User: The target is flagellar operon protein TIGR03826 from Dethiosulfovibrio, possibly a single domain of it: MSGGSGIKACALCGRAFFGTSEDMACGDCEGRYRRLRDQVREYLWHQPGQVASIDQISADLGVPMKIMRELMKDPRFKGKEID

The starting nanobody is: DVQLVESGGGLVQAGGSLRVSCAASGRTLSNYIVGWFRQAPGKEREFVAAIKWSSGTTYYADSVKGRFTISRDSAKNTVYLQMNSLKPEDTAVYYCAAVGLNLPPNVTDPKDYFYWGQGTQVTVSS

A model of the two together, with the target as the first chain:
Amino acid sequence: MSGGSGIKACALCGRAFFGTSEDMACGDCEGRYRRLRDQVREYLWHQPGQVASIDQISADLGVPMKIMRELMKDPRFKGKEID
Amino acid sequence: DVQLVESGGGLVQAGGSLRVSCAASGRTLSNYIVGWFRQAPGKEREFVAAIKWSSGTTYYADSVKGRFTISRDSAKNTVYLQMNSLKPEDTAVYYCAAVGLNLPPNVTDPKDYFYWGQGTQVTVSS
Repeated sequence: MSGGSGIKACALCGRAFFGTSEDMACGDCEGRYRRLRDQVREYLWHQPGQVASIDQISADLGVPMKIMRELMKDPRFKGKEID
Repeated sequence: DVQLVESGGGLVQAGGSLRVSCAASGRTLSNYIVGWFRQAPGKEREFVAAIKWSSGTTYYADSVKGRFTISRDSAKNTVYLQMNSLKPEDTAVYYCAAVGLNLPPNVTDPKDYFYWGQGTQVTVSS
């Protein structure tokens, strides 16, 4: 049995969906989530030291803090904006 | 985060005018697209108008083009919707919504907007 699949809350809309530990968004939100993730990576690439607080990212990209906190749970960010 | 508060709704005669306002707090709207949507009883929320803050570029639903004007006031961090030549079918709750410019939305799709106000009622009597 895979230990990576289960019921998760969508990072964008909050609805329950089945996914792996790497799946952050439901099928309806997947495209928008991927675009958001890529935009945050692009933003960080252009920051000094490639570091920014989530409040700074939220303000500059216009993304609610609650969505930013969900994004930070993505293993690709390791709980920090750069890790 | 951004909080949006609509005001200026009310009762107005057909053919009349009304201006609704959306005051934002928490952040300036300089990096945002701000839109107006409306919802009549029993109907889905529909796009009315939007403005890209930085460029001033505006968008209008066909049903309001020529009658409604969206504008912004940077000093007050506020977006306005001037509604002229009002018709009974304009009766609805008008909602202000916002989303960041760097997460490019479909400006007419309410699902693409992350911040929403509580709405203000506009009633147009015949």

Where do they meet?

Advisor: All structures and outcomes here come from evaluating computer-modelled interfaces, with nothing measured. The nanobody, mainly through CDR3 and CDR1, covers the target's helical residues R32, L36 and Q39 and a stretch from S58 to I67, which includes a loop at G62, V63 and P64.

User: What does R27I do in the binder's CDR1?

Advisor: R27 lies against target S58 and A59, hydrogen bonding to the side chain and backbone of S58. The mutant ranks lower, so the starting design remains the current lead. No reliable pose emerges, but isoleucine's side chain cannot make those bonds, and presumably nothing here compensates.

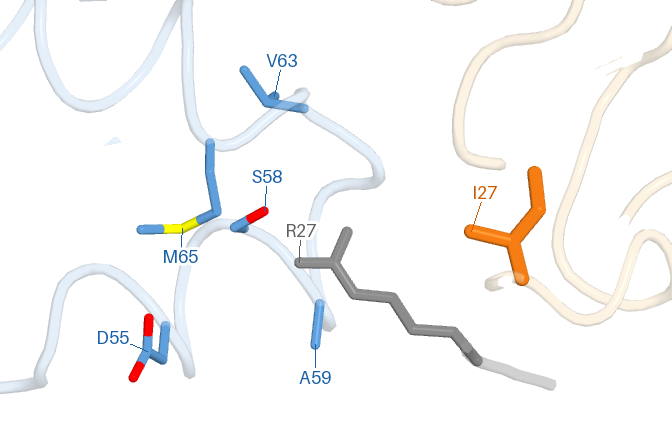
R27I near target S58 and A59, with the old side chain gray, the new one orange and target residues blue. Only one of the repeated predictions is pictured each time, with dashes for its possible hydrogen bonds; a bond that most other predictions lack is treated as absent in the text.

User: How about N102Q with F114I in CDR3?

Advisor: N102 touches target L61 and hydrogen bonds with Q39 and the D60 backbone, while F114 rests on target R32, P64 and I67. The pair is a predicted loss and is dropped. Its placement is uncertain, and either the longer amide or the missing ring could be responsible.

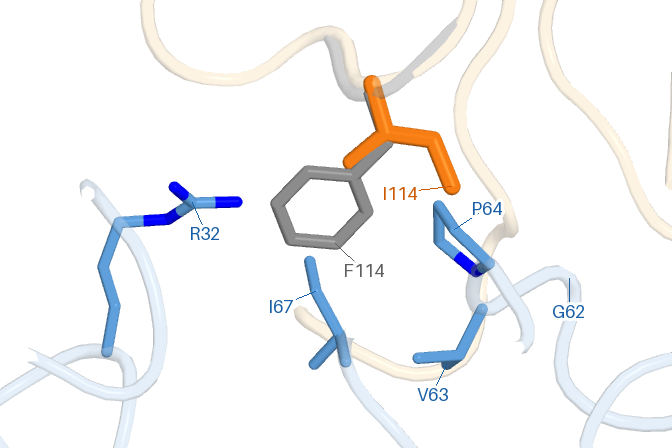
F114I overlaid on the earlier pose, beside target R32, P64 and I67.

User: And F114D alone?

Advisor: This replaces the same ring on target R32, P64 and I67, and it is expected to hurt. There is no dependable pose. Aspartate might pair with arginine, but it probably suits the nonpolar proline and isoleucine poorly. F114 stays.

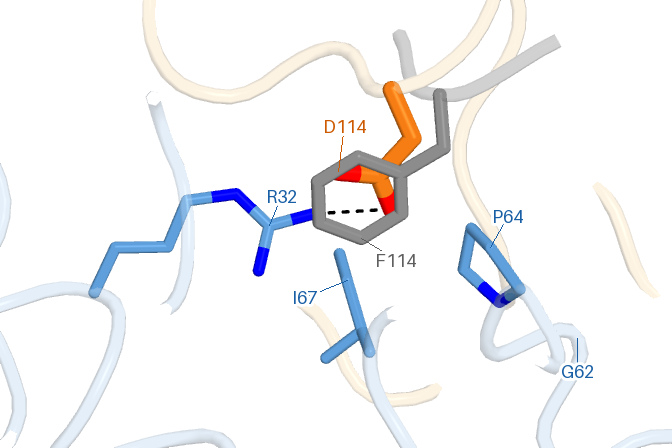
F114D with target R32, G62, P64 and I67.

User: What happens with R27Y and Y115L together?

Advisor: R27 contacts target S58 and A59, and Y115 in CDR3 leans on target P64. The mutant comes out behind in the prediction and is set aside. Its geometry is unresolved. Aromatic rings often stack well on proline, so losing Y115 may matter, though the replacements cannot be separated.

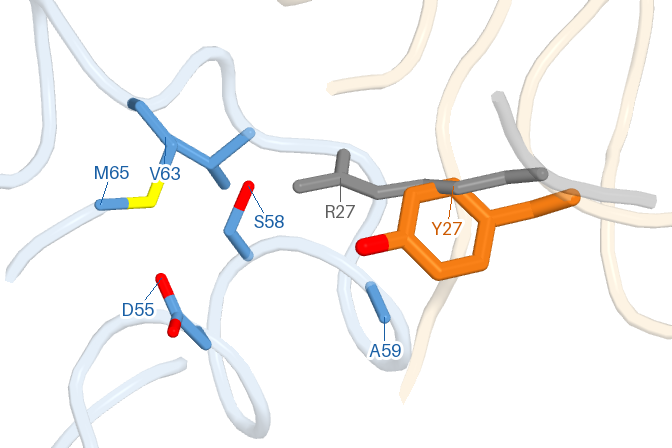
R27Y beside target D55, S58 and A59.

User: What about L103V with Y115I?

Advisor: L103 in CDR3 sits against target L36 and Q39, and Y115 against target P64. This pair ranks lower, leaving the current lead unchanged. With no trustworthy pose, one can only suggest that the shorter, branched side chains reach these surfaces less well.

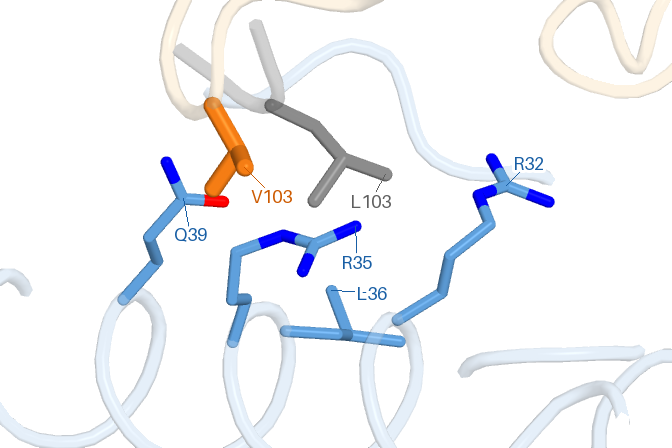
L103V superimposed on the earlier pose, near target L36 and Q39.

User: Suppose CDR3 takes G100N, N102R and L103R.

Advisor: G100 shares a backbone hydrogen bond with target G62, N102 meets target Q39, D60 and L61, and L103 touches target L36 and Q39. The prediction is a loss, and none is kept. The pose is uncertain. Crowding at position 100 is plausible, as is repulsion from target R32 and R35.

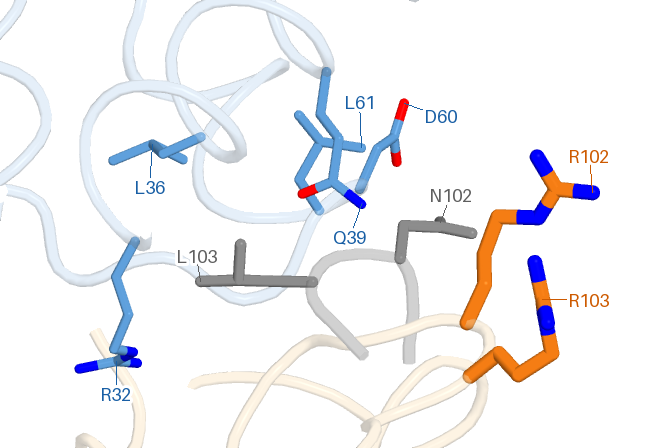
L103R and N102R laid over the earlier pose, with target R32, L36, Q39, D60 and L61.

User: How does Y32H with N102F fare?

Advisor: Binder Y32, in CDR1, covers target G62, while N102 bonds with target Q39 and D60. Together the replacements are expected to hurt, so the starting design stands. No clear arrangement shows whether the smaller ring at 32 or the bulky one at 102 is to blame.

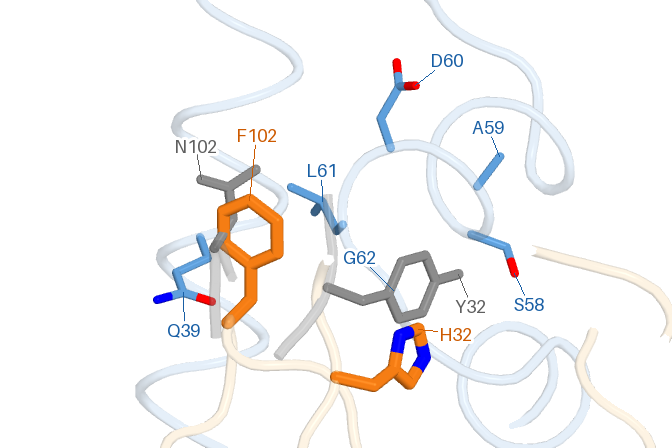
N102F and Y32H near target Q39, D60, L61 and G62.

User: What does P104G do?

Advisor: P104 in CDR3 only grazes target Q39. The mutant comes out ahead in the prediction and becomes the current lead. Glycine hardly touches Q39 either, but binder Y32 gains a hydrogen bond to the target's A59 backbone, and Y115 now rests on target V63 and bonds to its backbone. Removing proline's rigid ring may let the loop, and its neighbours, settle more comfortably.

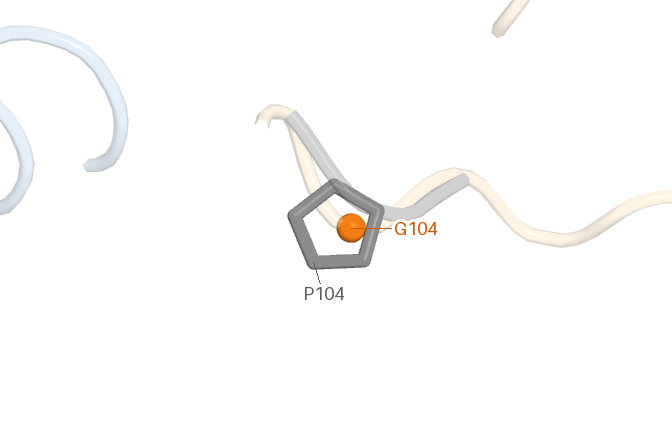
P104G with the old binder laid onto the new pose and no target residue near enough to draw.

User: From there, what about Y115R?

Advisor: Y115 now lies along target G62, V63 and P64, with that bond to V63. Arginine brings a large predicted loss, so tyrosine stays. The mutant cannot be placed reliably, but a flexible, charged chain is probably a poor substitute for a flat ring on this uncharged loop.

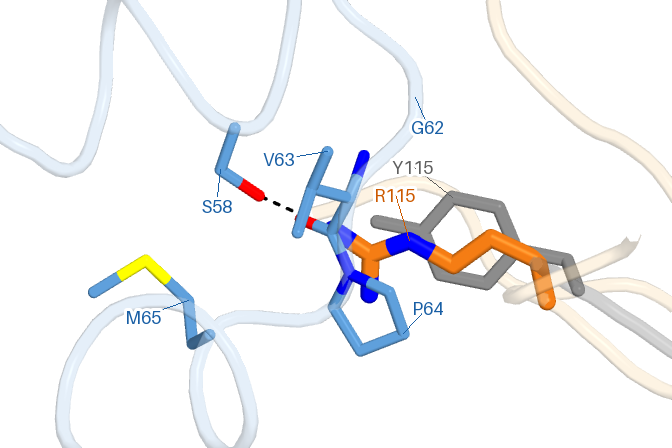
Y115R alongside target G62, V63 and P64.

User: And N102L with N106H?

Advisor: In the current lead, N102 only brushes target D60 and L61, and N106, also in CDR3, has no consistent contact. The pair ranks higher, and both are carried forward. L102 settles against target L61, while H106 just reaches target R35. The nonpolar contact between leucines is a plausible benefit, although neither replacement is tested alone.

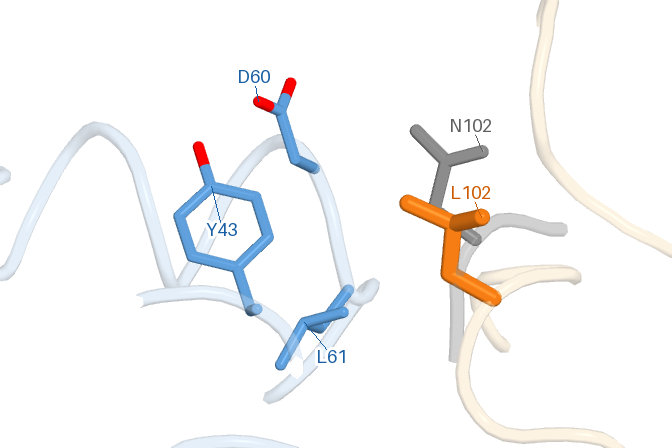
N102L near target Y43, D60 and L61.

User: What does L103Y change?

Advisor: L103 at this point touches target Q39, L61 and V63. Tyrosine is a predicted gain and joins the current lead. It spans target R35, L36, Q39 and L61. The binder's G104 backbone also gains a hydrogen bond to target R35, and F114 picks up contact with target R32, although L102 leaves L61. The broad ring probably fills the space between these helical residues better.

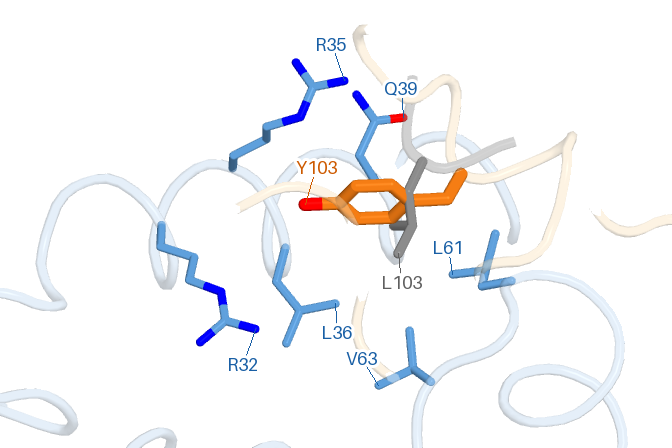
L103Y among target R35, L36, Q39, L61 and V63.

User: How about R27Q, V107I and F114W at once?

Advisor: R27 still contacts target S58 and A59, V107 in CDR3 has no lasting target contact, and F114 covers target R32, V63, P64 and I67. The combination is expected to help and becomes the current lead. W114 keeps those partners and adds target L12 and L36, while Y103 gains target V63. Q27 merely skims A59, and I107 remains uninvolved. The larger ring seems the likeliest contributor, but nothing isolates it. The bonds from R27 are evidently dispensable in this setting.

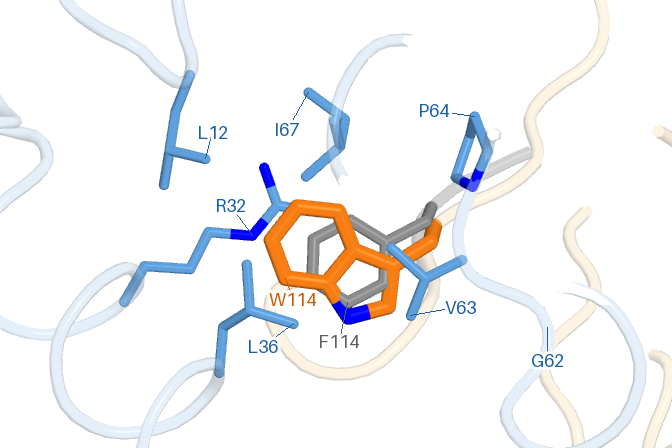
F114W with target L12, R32, L36, V63, P64 and I67.

User: What happens with W114R?

Advisor: W114 occupies the patch formed by target L12, R32, L36, V63, P64 and I67. The mutant ranks far lower and is discarded. Although no reliable pose is available, arginine would likely bury a positive charge among nonpolar groups, close to the target's own R32.

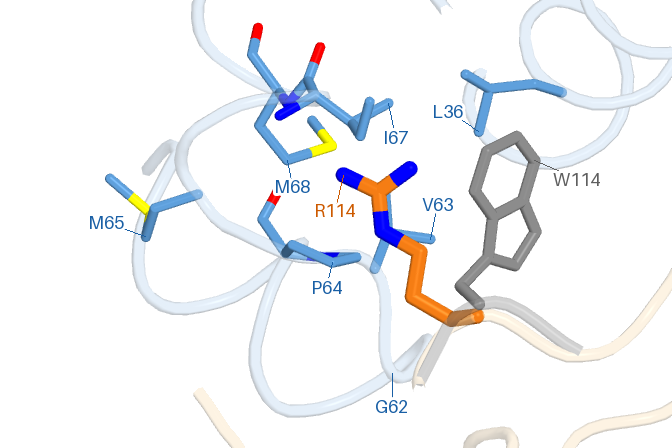
W114R overlaid on the earlier pose, near target L36, V63, P64 and I67.

User: And K111R in CDR3?

Advisor: K111 lies against target R32 and hydrogen bonds to it through the binder's backbone. The prediction is essentially unchanged, so lysine is retained. Arginine makes the same contacts, probably because the bond needs no particular side chain and both residues are long and positive.

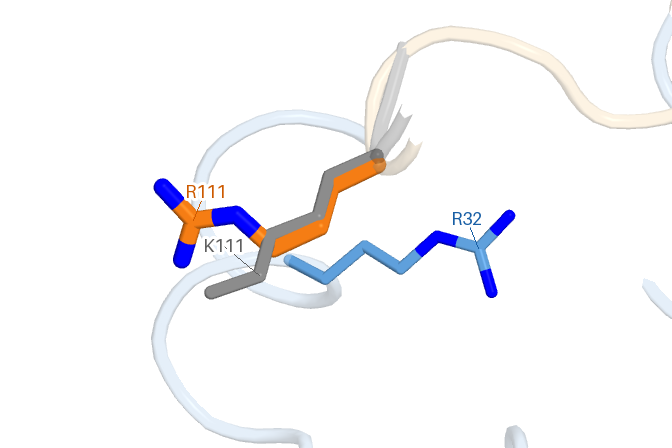
K111R next to target R32.

User: What about Y32I with Y103Q?

Advisor: Binder Y32 covers target G62 and bonds to the A59 backbone. Y103 contacts target L36, Q39, L61 and V63, with its backbone bonded to Q39. The pair comes out far behind in the prediction, and both tyrosines stay. I32 has no stable contact. Q103 holds Q39 and bonds to the L61 backbone, but gives up the nonpolar packing, and K111 stops resting on target R32. Losing either ring could account for the drop.

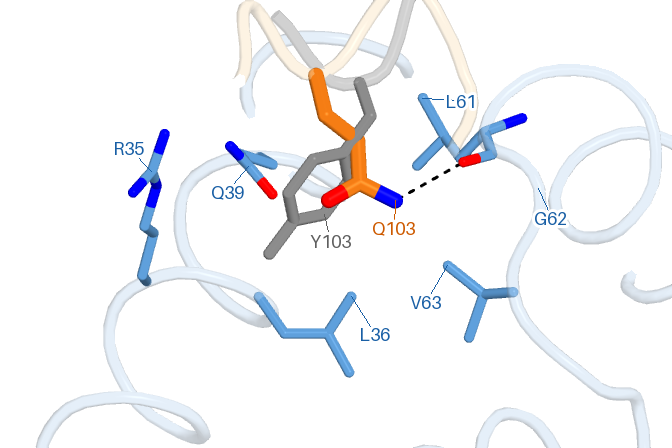
Y103Q amid target L36, Q39, L61 and V63.

User: How does Y32W compare?

Advisor: Binder Y32 again starts on target A59 and G62. Tryptophan gives a large predicted loss and is not kept. It preserves both interactions, so the local contacts do not explain the result. Elsewhere, Y103 moves from target L36 and V63 toward E42 and Y43, and K111 loses its packing against target R32. The bulkier ring may nudge the binder out of its better fit.

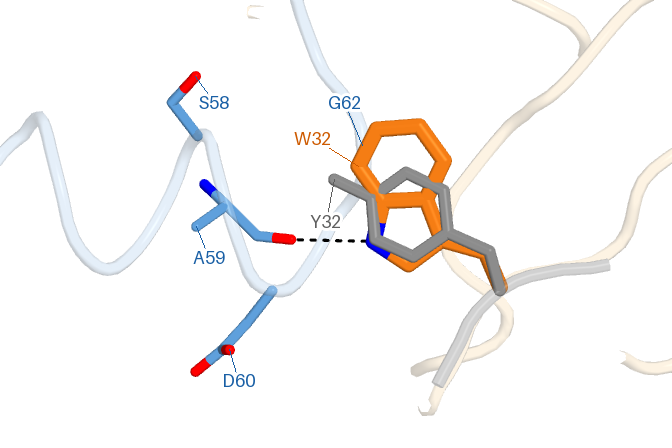
Y32W beside target S58, A59, D60 and G62.

User: What does G100L do?

Advisor: In the current lead, G100 pairs its backbone with that of target L61. Leucine is expected to hurt greatly, so glycine remains. No dependable structure results, but such a close backbone approach may leave no room for a side chain, which also fits the earlier mutant containing G100N.

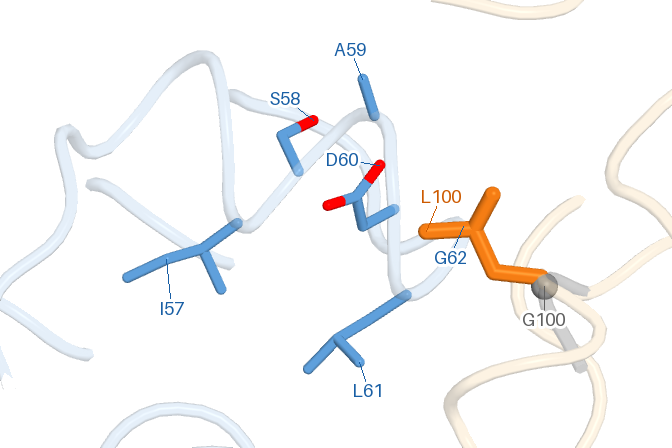
G100L superimposed on the earlier pose, near target D60, L61 and G62.

User: And W114V?

Advisor: W114 stretches across target L12, R32, L36, V63, P64 and I67. With valine the design ranks far lower, so tryptophan stays. The pose is unresolved, but valine is probably too small to cover the patch despite being nonpolar.

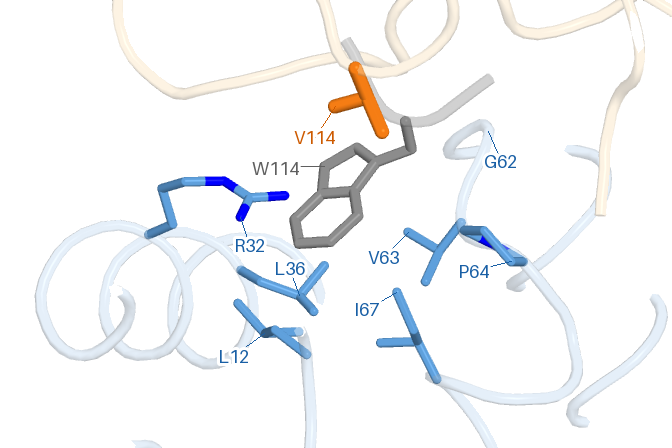
W114V with target L12, R32, L36, V63, P64 and I67.

User: Which design is best overall?

Advisor: The current lead, carrying R27Q, N102L, L103Y, P104G, N106H, V107I and F114W, ranks far higher than the start, and its interface is predicted with confidence.

Its sequence is: DVQLVESGGGLVQAGGSLRVSCAASGQTLSNYIVGWFRQAPGKEREFVAAIKWSSGTTYYADSVKGRFTISRDSAKNTVYLQMNSLKPEDTAVYYCAAVGLLYGPHITDPKDYWYWGQGTQVTVSS

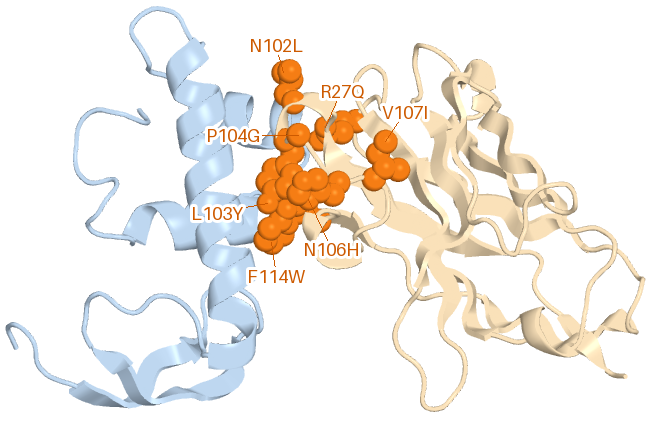
The whole final complex, with the target pale blue, the binder pale orange and side chains that differ from the start as orange spheres.

User: What does this target want from a binder?

Advisor: The predictions favor aromatic rings over its nonpolar surface: tryptophan at binder position 114 on the patch around target L12, L36 and I67, tyrosine at 103 between target L36 and L61, and tyrosine at 115 along the target's loop at P64. At binder position 32 they prefer tyrosine, with tryptophan apparently too bulky.

They also favor glycine at binder positions 100 and 104, probably for close approach and flexibility, and accept leucine at 102. Polar contacts complete the modelled interface: the backbones of binder K111 and Y113 bond to target R32, binder D112 forms a salt bridge with target R35, and the binder's framework residue D1 meets target P64 and M65.

The predictions argue against small or charged residues at binder position 114, giving up the tyrosines at 32, 103 or 115, and adding a side chain at 100.